# Side-chain swaps in a minibinder for a Thomasclavelia methyltransferase domain protein

The target is a methyltransferase domain protein from Thomasclavelia.

Target sequence: MLFIEYTYNQFCPNAKILDIGCGDGTIWLNNQNKISNNISITLADISLKMLEECQNNTQHLPQIKTIEEADCYYLPYLDKSFDVVIANHVFMYFDDLPKALQEINRILKDDGIL

Starting binder sequence: SSEFIDEAVSQLEGYEDLERFVSESGRAFIISLRDRETGDRVAVVFREEDDGDPVPILVMNAPDEEIAREILEYFDSAQ

Folding the sequences together gives this model.
């Protein structure tokens, strides 16, 4: 909850956020009044059943740009596409933590390296 | 700095500050929190930008110390 507002207050108003393992989207639904109008959110999960519920819960939120199936080891996103990655409840299920971190780092903006 | 970390934690009302982990270079750190309402444990990974301000880059389930150090070593070496 509060981390979403904290992230927004610390970034440019056009932050791009990826939630890998978004589940049914409850965190976004429960915080809908705190989501900046200017951020862009991609919701991803491996479970199509959860994504169906996620669509139902979040389709009214204009900040939710994409809801799609994605595998944390092979993310279908370009390098340096996102400002922040959310991986709630997914991290404990990584069989290969270095590989997951490599993909997460790949898609994150390069903030200190020019 | 520890002052920035303290200020960031103070803005996370509704969360209990559990643990803090800092990378060898000091440029990456993890703050582990507990949601006071649900008891869920969550962590935020911060990385220092070129202008010196840390920014959150990853939100995850709160890791144990061994996993936290592995994450920090990775982000410290990837800069």
């Amino acid at each position: 909850m509060l981390f979403i507002e904290y992230t927004y207050n610390q970034f440019c108003p056009n932050a791009k956020i990826l939630d890998i393992g978004c589940g049914d989207g409850t965190i976004w639904l429960n915080n809908q009044n705190k989501i900046s109008n200017n951020i862009s959110i991609t919701l991803a999960d491996i479970s199509l059943k959860m994504l169906e519920e996620c669509q139902n819960n979040t389709q009214h939120l204009p900040q939710i740009k994409t809801i799609e199936e994605a595998d944390c080891y092979y993310l279908p996103y370009l390098d340096k596409s996102f400002d922040v990655v959310i991986a709630n409840h997914v991290f404990m299920y990584f069989d290969d933590l270095p590989k997951a971190l490599q993909e997460i780092n790949r898609i994150l903006k390069d903030d200190g390296i020019l | 700095s520890s002052e920035f970390i303290d200020e960031a934690v103070s803005q996370l009302e509704g969360y209990e500050d559990l643990e803090r982990f800092v990378s060898e270079s000091g440029r990456a750190f993890i703050i582990s929190l507990r949601d006071r309402e649900t008891g869920d444990r969550v962590a935020v990974v911060f990385r220092e930008e070129d202008d010196g301000d840390p920014v959150p880059i990853l939100v995850m389930n709160a890791p144990d110390e061994e996993i936290a150090r592995e994450i920090l070593e990775y982000f410290d070496s990837a800069q």

Every structure and every effect on binding described here is inferred from a computer model, not measured.

## Arg47 to Gln

A quick pass on binder Arg47 to Gln predicts weaker binding. The arginine, on strand 3, hydrogen bonds to target Asn105 and the backbone of target Lys109. The mutant cannot be placed reliably on the target, perhaps because glutamine is shorter and uncharged. The starting design remains the running best.

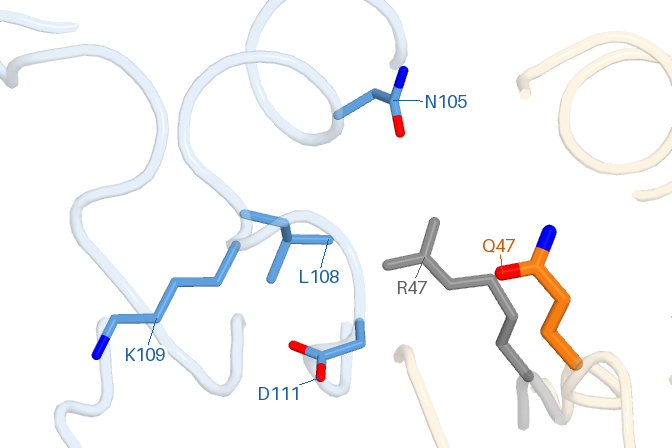
Arg47 to Gln near target Asn105 and Lys109, with the old side chain gray, the new one orange and target residues blue. In every panel, a dashed line is a polar contact in that particular model; some don't hold up in repeat predictions, and the text doesn't count them.

## Arg47 to Asn, Tyr74 to Trp, Ala78 to Glu

The variant with Arg47 to Asn, Tyr74 to Trp and Ala78 to Glu is predicted to bind much worse and is dropped. On binder helix 2, Tyr74 originally rests against target Leu101, Gln102 and Asn105, and Ala78 grazes Asn105. No dependable complex emerges. Losing Arg47 is a likely contributor, but the helix swaps cannot be judged separately.

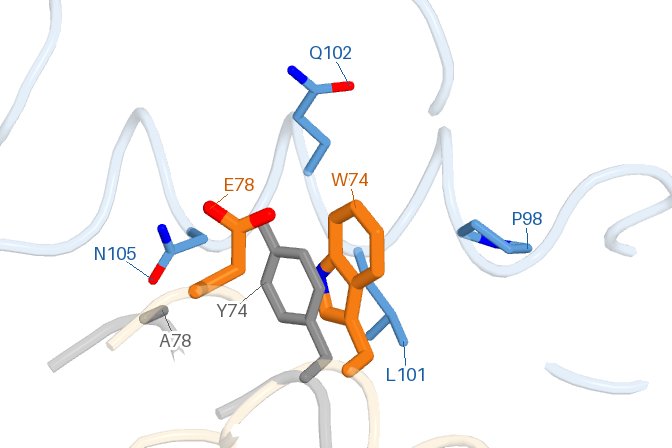
Tyr74 to Trp and Ala78 to Glu near target Leu101, Gln102 and Asn105.

## Ile57 to Tyr, Leu58 to Val, Asn61 to Asp

With Ile57 to Tyr, Leu58 to Val and Asn61 to Asp, predicted affinity stays about where it was. On binder strand 4, Tyr57 preserves the backbone pairing with target Val85 and the contact with target Leu108, while the shorter Val58 only brushes Val85. In the following loop, Asp61 still hydrogen bonds to target His89. Binder Arg47 loses its bond to target Lys109. None of the swaps is kept.

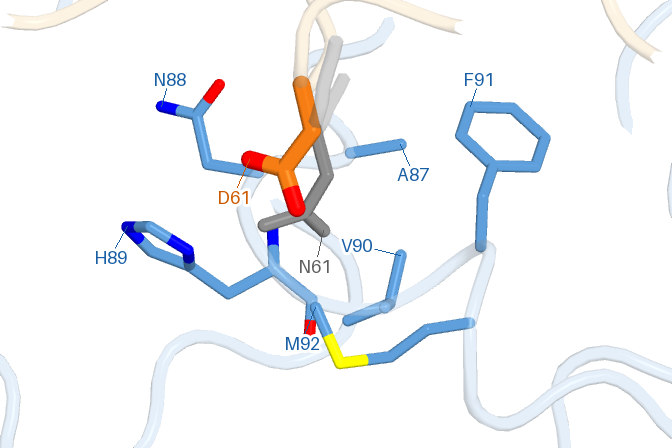
Asn61 to Asp beside target Asn88 and His89.

## Asp50 to Arg

Asp50 to Arg makes the binder bind better in the model. This loop position trades contact with target Gly112 for contact with target Ile113. A positive side chain plausibly suits the neighborhood of target Asp110 and Asp111, although no salt bridge appears. The mutant becomes the running best.

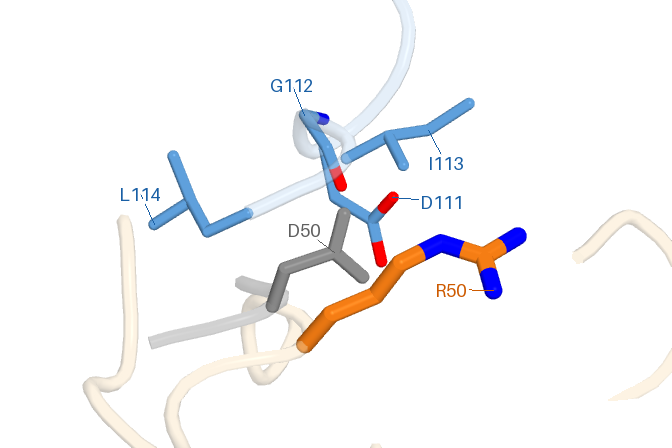
Asp50 to Arg beside target Asp111, Gly112 and Ile113.

## Ile57 to His

In terms of predicted binding, Ile57 to His is a step backward from the running best. The pairing with target Val85 and contact with target Leu108 both survive. Binder Leu12 loses target Tyr6, while binder Pro56 gains target Tyr8. These contacts offer no clear explanation, though polar histidine may suit a leucine neighbor less well. Ile57 stays.

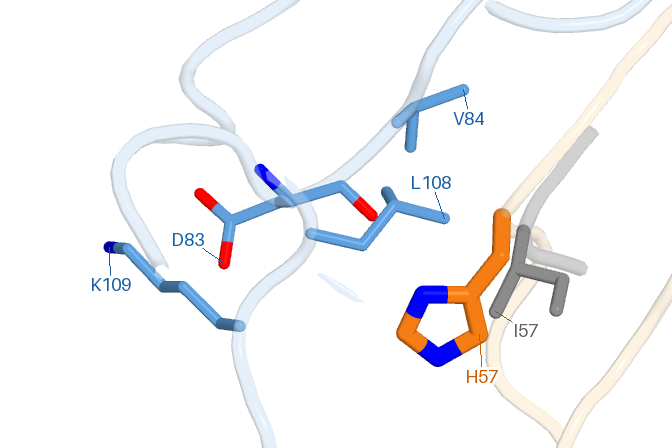
Ile57 to His near target Val84 and Leu108.

## Arg47 to Ala, Asp51 to Ser, Met60 to Leu

A quick pass on Arg47 to Ala, Asp51 to Ser and Met60 to Leu predicts much weaker binding, and the mutant is discarded. Its placement is too uncertain to read. Beforehand, binder Met60 lies against target Phe91 and binder Asp51 has no stable partner. Alanine cannot replace the Arg47 bond to target Lys109, making that swap the main suspect.

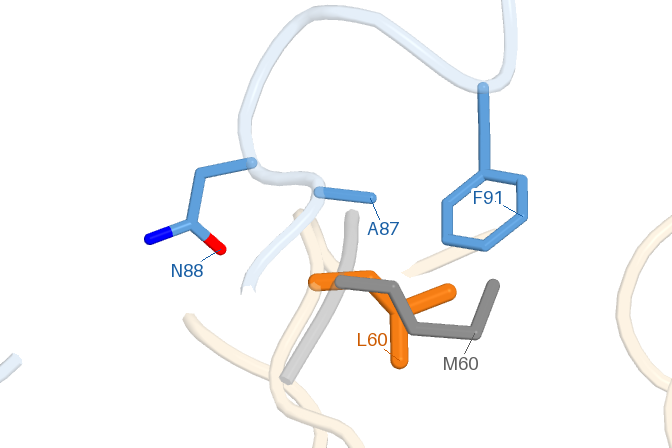
Met60 to Leu near target Asn88 and Phe91.

## Glu13 to Trp, Pro56 to Phe, Ile57 to Phe

The variant with Glu13 to Trp, Pro56 to Phe and Ile57 to Phe is predicted to bind worse and is set aside. Binder position 56 leaves target Tyr6 and Phe11 for target Tyr8, to which its backbone hydrogen bonds. Phe57 retains the old contacts, and Trp13 finds no lasting ones. The binder shifts, separating its Leu12 from target Tyr6 and its Ile71 from target Leu101. The added bulk on strand 4 may be responsible.

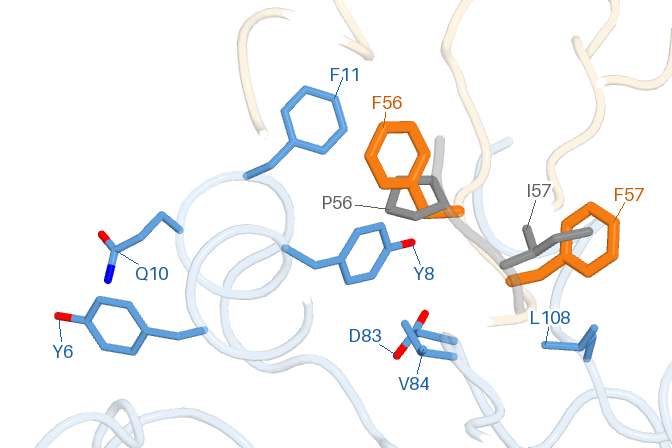
Pro56 to Phe and Ile57 to Phe near target Tyr6, Tyr8, Phe11 and Leu108.

## Tyr15 to Leu, Arg47 to Tyr, Ile71 to Leu

With Tyr15 to Leu, Arg47 to Tyr and Ile71 to Leu, predicted affinity falls sharply, and the model settles on no credible arrangement. Tyr15, on binder strand 1, normally touches target Leu2 and Phe3 and hydrogen bonds to the Leu2 backbone, which a leucine side chain cannot do. Binder Ile71 normally meets target Phe91 and Leu101. With Arg47 also gone, the cause is unresolved. The running best stands.

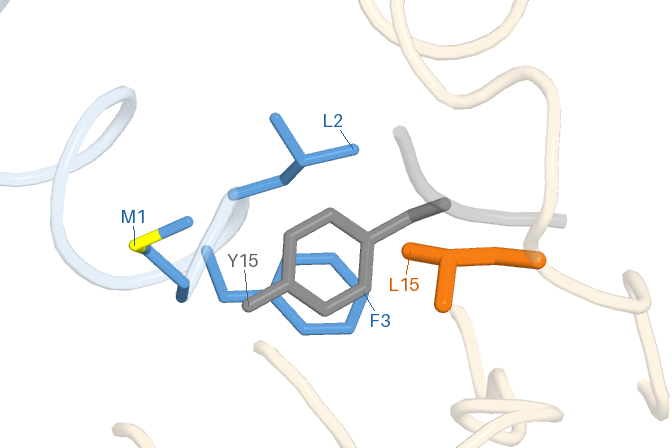
Tyr15 to Leu beside target Met1, Leu2 and Phe3.

## Met60 to Ile

Met60 to Ile makes the binder a better partner in the prediction. Both side chains lie against target Phe91, but binder Val59 now pairs its backbone with target Asn88, and binder Asn61 also hydrogen bonds to that backbone. Beta-branched isoleucine favors an extended chain and may steady the end of strand 4. This is the new running best.

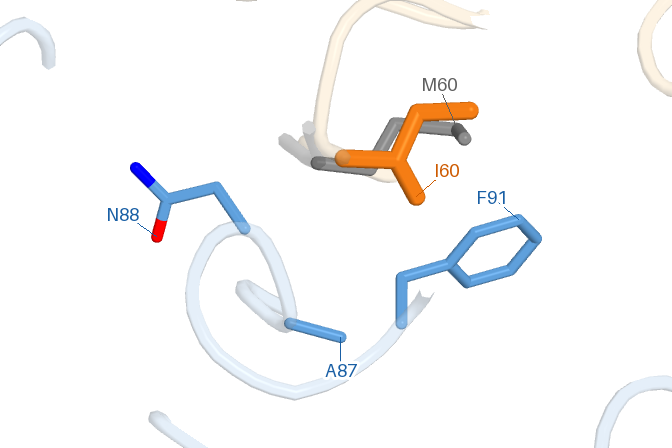
Met60 to Ile near target Ala87, Asn88 and Phe91.

## Gln11 to Arg, Ala28 to Tyr, Tyr74 to Phe

In terms of predicted binding, combining Gln11 to Arg, Ala28 to Tyr and Tyr74 to Phe is an improvement over the running best, and all are carried forward. On binder helix 1, Gln11 only skims target Gln10, whereas Arg11 lies against target Phe11, as binder Phe4 now does too. Phe74 retains target Leu101, Gln102 and Asn105, so the hydroxyl seems dispensable. Tyr28 makes no steady contact, and binder Glu49 sits near the like charge of target Asp111. No single swap can be credited.

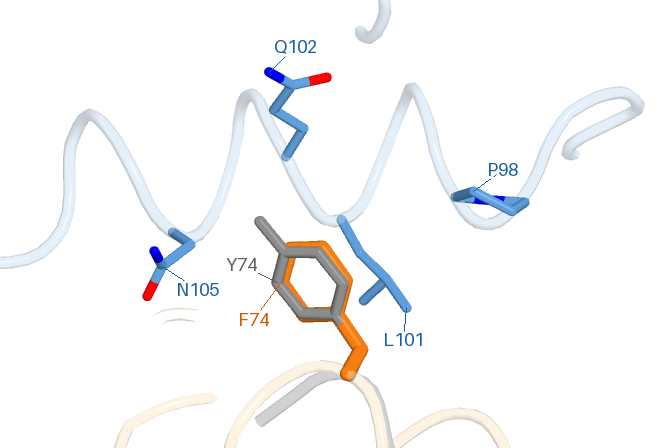
Tyr74 to Phe against target Leu101, Gln102 and Asn105.

## Leu12 to Trp, Phe46 to Leu, Ile71 to Phe

A quick pass on Leu12 to Trp, Phe46 to Leu and Ile71 to Phe predicts far weaker binding, so none is kept. Binder loop position 12 moves from target Phe3 to Tyr6, and Leu46 loses touch with target Phe11. Binder Val59 also stops leaning on target Asn88. Phe71 adds target Leu97 and Leu101 to its Phe91 contact, but this apparently cannot offset a disturbed fit around the target's N-terminal aromatic rings.

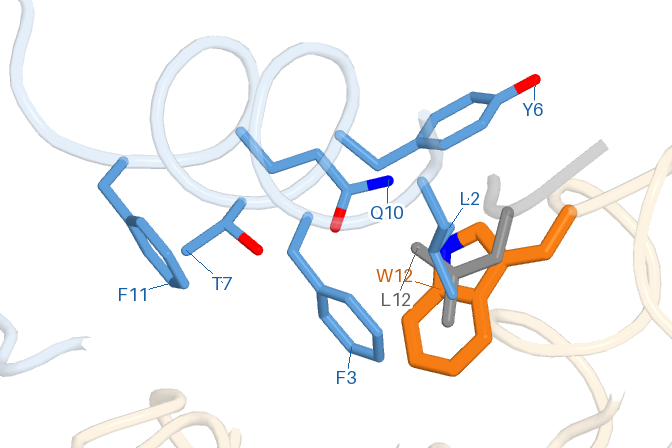
Leu12 to Trp near target Phe3, Tyr6 and Phe11.

## Pro56 to Val, Glu70 to Ile, Phe74 to Gln

The variant with Pro56 to Val, Glu70 to Ile and Phe74 to Gln is predicted to bind worse. Val56 keeps target Phe11 but loses Tyr8, and Ile70 still meets target Leu97. Gln74 retains target Leu101 and hydrogen bonds to the backbone of target Pro98, but gives up Gln102 and Asn105. Helix 2 gains other hydrophobic contacts, yet binder Val59 loses its pairing with target Asn88, which may cost more. The running best is unchanged.

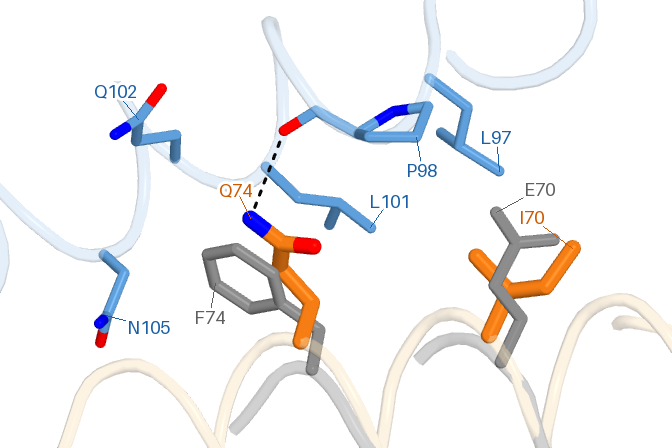
Phe74 to Gln and Glu70 to Ile near target Leu97, Pro98 and Leu101.

## Asp40 to Gly, Glu48 to Lys, Ile57 to Val

With Asp40 to Gly, Glu48 to Lys and Ile57 to Val, modelled affinity holds about level. Val57, still branched and hydrophobic, preserves the contacts with target Val85 and Leu108. Gly40 has no steady partner, and Lys48 just brushes target Asp111. Binder Asn61 exchanges a hydrogen bond to the target's Asn88 backbone for one to Met92. The mutant is not adopted.

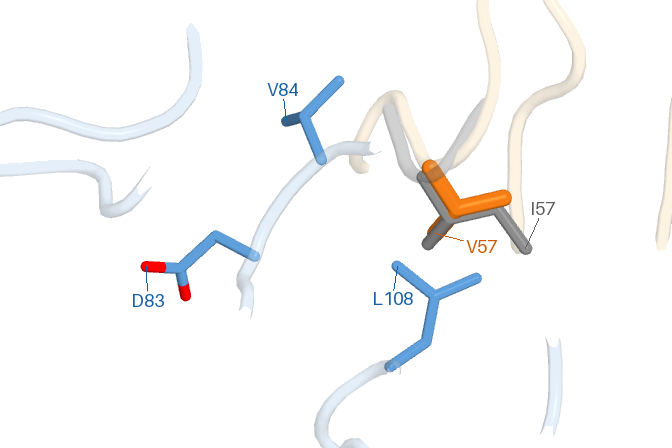
Ile57 to Val near target Val84 and Leu108.

## Arg11 to Tyr, Asp40 to Ser, Glu49 to Ile

Arg11 to Tyr, Asp40 to Ser and Glu49 to Ile leave the binder's predicted binding much the same. Position 11 switches from target Phe11 to Tyr6, and Ser40 stays out of steady contact. Ile49 meets target Gly112 and removes the like charge beside target Asp111. That relief is either small or offset by the other swaps. The running best stays.

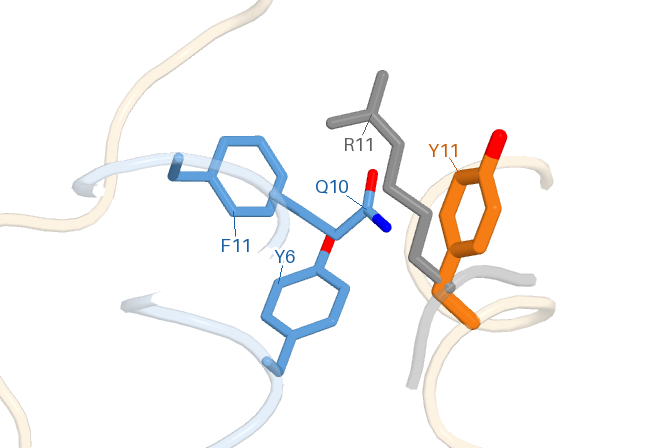
Arg11 to Tyr near target Tyr6, Gln10 and Phe11.

## Arg47 to Gln, Ile60 to Lys, Glu70 to Asp

In terms of predicted binding, the mutant with Arg47 to Gln, Ile60 to Lys and Glu70 to Asp is a large step backward and is dropped. It has no trustworthy placement. Arg47 to Gln has already hurt alone, and lysine brings charge to a position that rested against target Phe91. Shortening Glu70, which touched target Leu97, has an unknown effect.

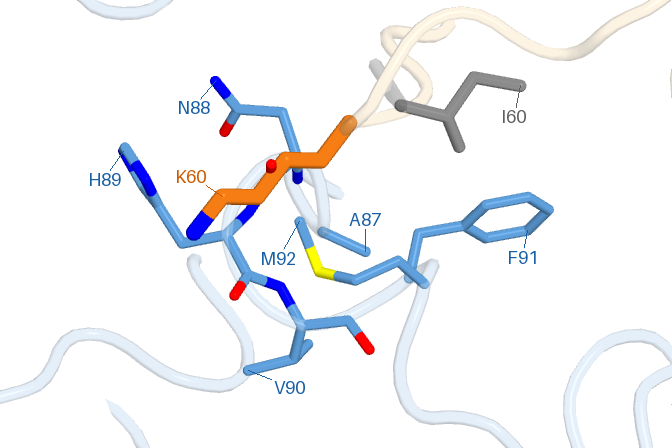
Ile60 to Lys, overlaid on the earlier design's pose, near target Asn88 and Phe91.

## Val42 to Met

A quick pass on Val42 to Met predicts little change in binding. On binder strand 3, valine only grazes target Ile4 and Asn88, while the longer methionine settles against target Leu2 and Ile4. Binder Phe4 loses target Phe11, so gain and loss may cancel. Val42 is retained.

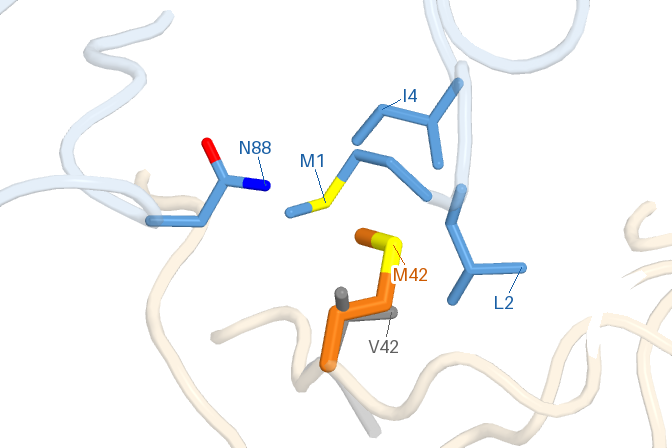
Val42 to Met near target Leu2, Ile4 and Asn88.

## Tyr15 to His, Glu49 to Asn, Ile57 to Thr

The variant with Tyr15 to His, Glu49 to Asn and Ile57 to Thr is predicted to bind far worse, with no convincing complex, and is discarded. Histidine may not reproduce the ring contact and hydrogen bond of binder Tyr15 with target Phe3, and threonine puts a hydroxyl where isoleucine met target Leu108. Asn49 removes a negative charge near target Asp111. The individual effects cannot be separated.

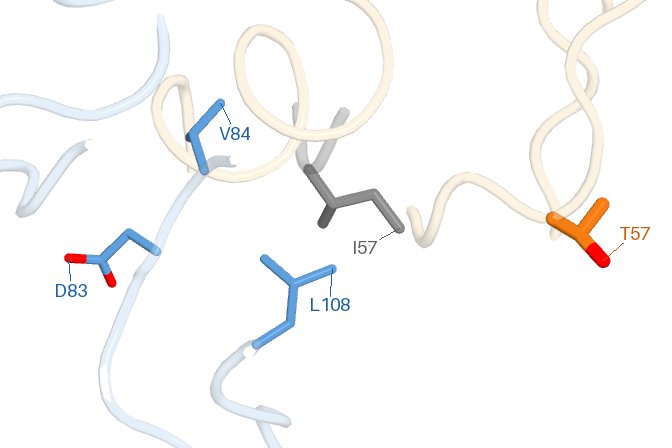
Ile57 to Thr, overlaid on the earlier design's pose, near target Val84 and Leu108.

## Asp40 to Glu, Glu48 to Arg, Glu49 to Lys

With Asp40 to Glu, Glu48 to Arg and Glu49 to Lys, predicted affinity rises, giving a new running best. Lys49 replaces the like charge beside target Asp111 but makes only light contact. Glu40 skims target Asn88 and His89, and Arg48 has no steady partner. Nearby, binder Arg47 gains target Ile113 and binder Arg50 gains target Leu114. A more positive loop may suit this acidic stretch, though no swap is isolated.

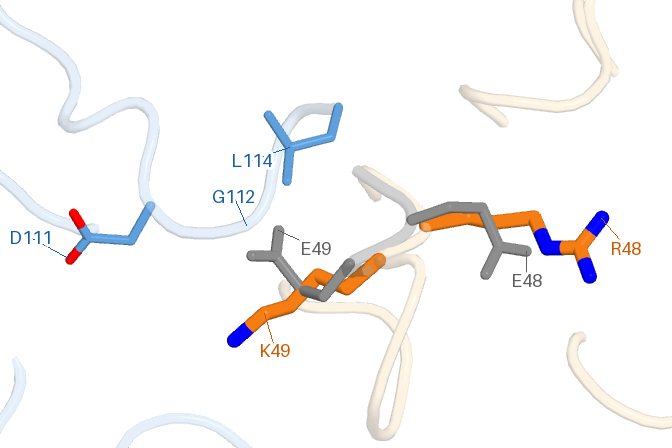
Glu49 to Lys and Glu48 to Arg near target Asp111, Gly112 and Leu114.

## Lys49 to Arg, Asn61 to Asp, Pro63 to Val

Lys49 to Arg, Asn61 to Asp and Pro63 to Val together make the binder bind better in the model, and all are kept. Arg49 rests against target Gly112. Asp61 retains the hydrogen bond to the target's Met92 backbone and adds one to the His89 backbone. Val63 reaches target Phe91, where proline had no steady contact. Farther away, binder Gly14 and Tyr15 engage target Tyr6. Asp61 appeared earlier in a neutral mutant, and the credit here cannot be divided.

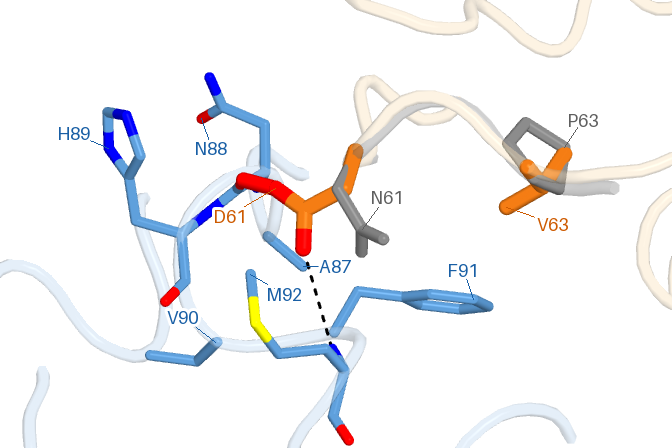
Asn61 to Asp and Pro63 to Val near target His89, Phe91 and Met92.

## What the target wants from a binder

This last mutant is the overall best, with a confidently modelled interface and much better predicted binding than the start.

Final binder sequence: SSEFIDEAVSRLEGYEDLERFVSESGRYFIISLRDRETGERVAVVFRRRRDGDPVPILVIDAVDEEIAREILEFFDSAQ

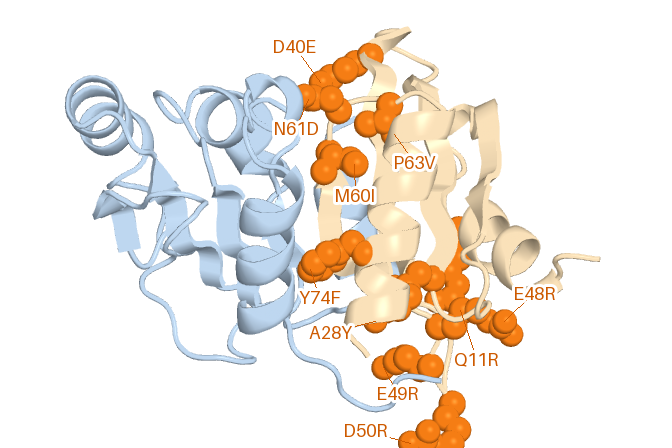
The final complex, with the target pale blue, the binder pale orange and side chains that differ from the start shown as orange spheres.

The predictions favor a binder strand whose Ile57 and Val59 pair through their backbones with target Val85, Ala87 and Asn88. Binder position 57 seems to prefer a largely nonpolar side chain against target Leu108, with valine and tyrosine tolerated in combinations. Isoleucine beats methionine at binder position 60, joining Val63, Ile67 and Ile71 around target Phe91, while binder Asp61 accepts hydrogen bonds from the neighboring target loop.

On the flanks, the models favor aromatic Phe74 and Phe75 of the binder against target Leu101 and Asn105, and binder Leu12, Tyr15, Phe46 and Pro56 around target Phe3, Tyr6 and Phe11. Near target Lys109 to Leu114 they favor a positive binder segment, Arg47 through Arg50, with Arg47 hydrogen bonding to the target backbone.

Above all, the predictions argue against replacing binder Arg47, since every mutant lacking it loses a reliable placement. They also disfavor histidine at binder position 57. More tentatively, because these swaps came in groups, they discourage charge at binder position 60, threonine at 57, bulky rings at 12 or 56, and the loss of aromatic rings at 15, 46 or 74.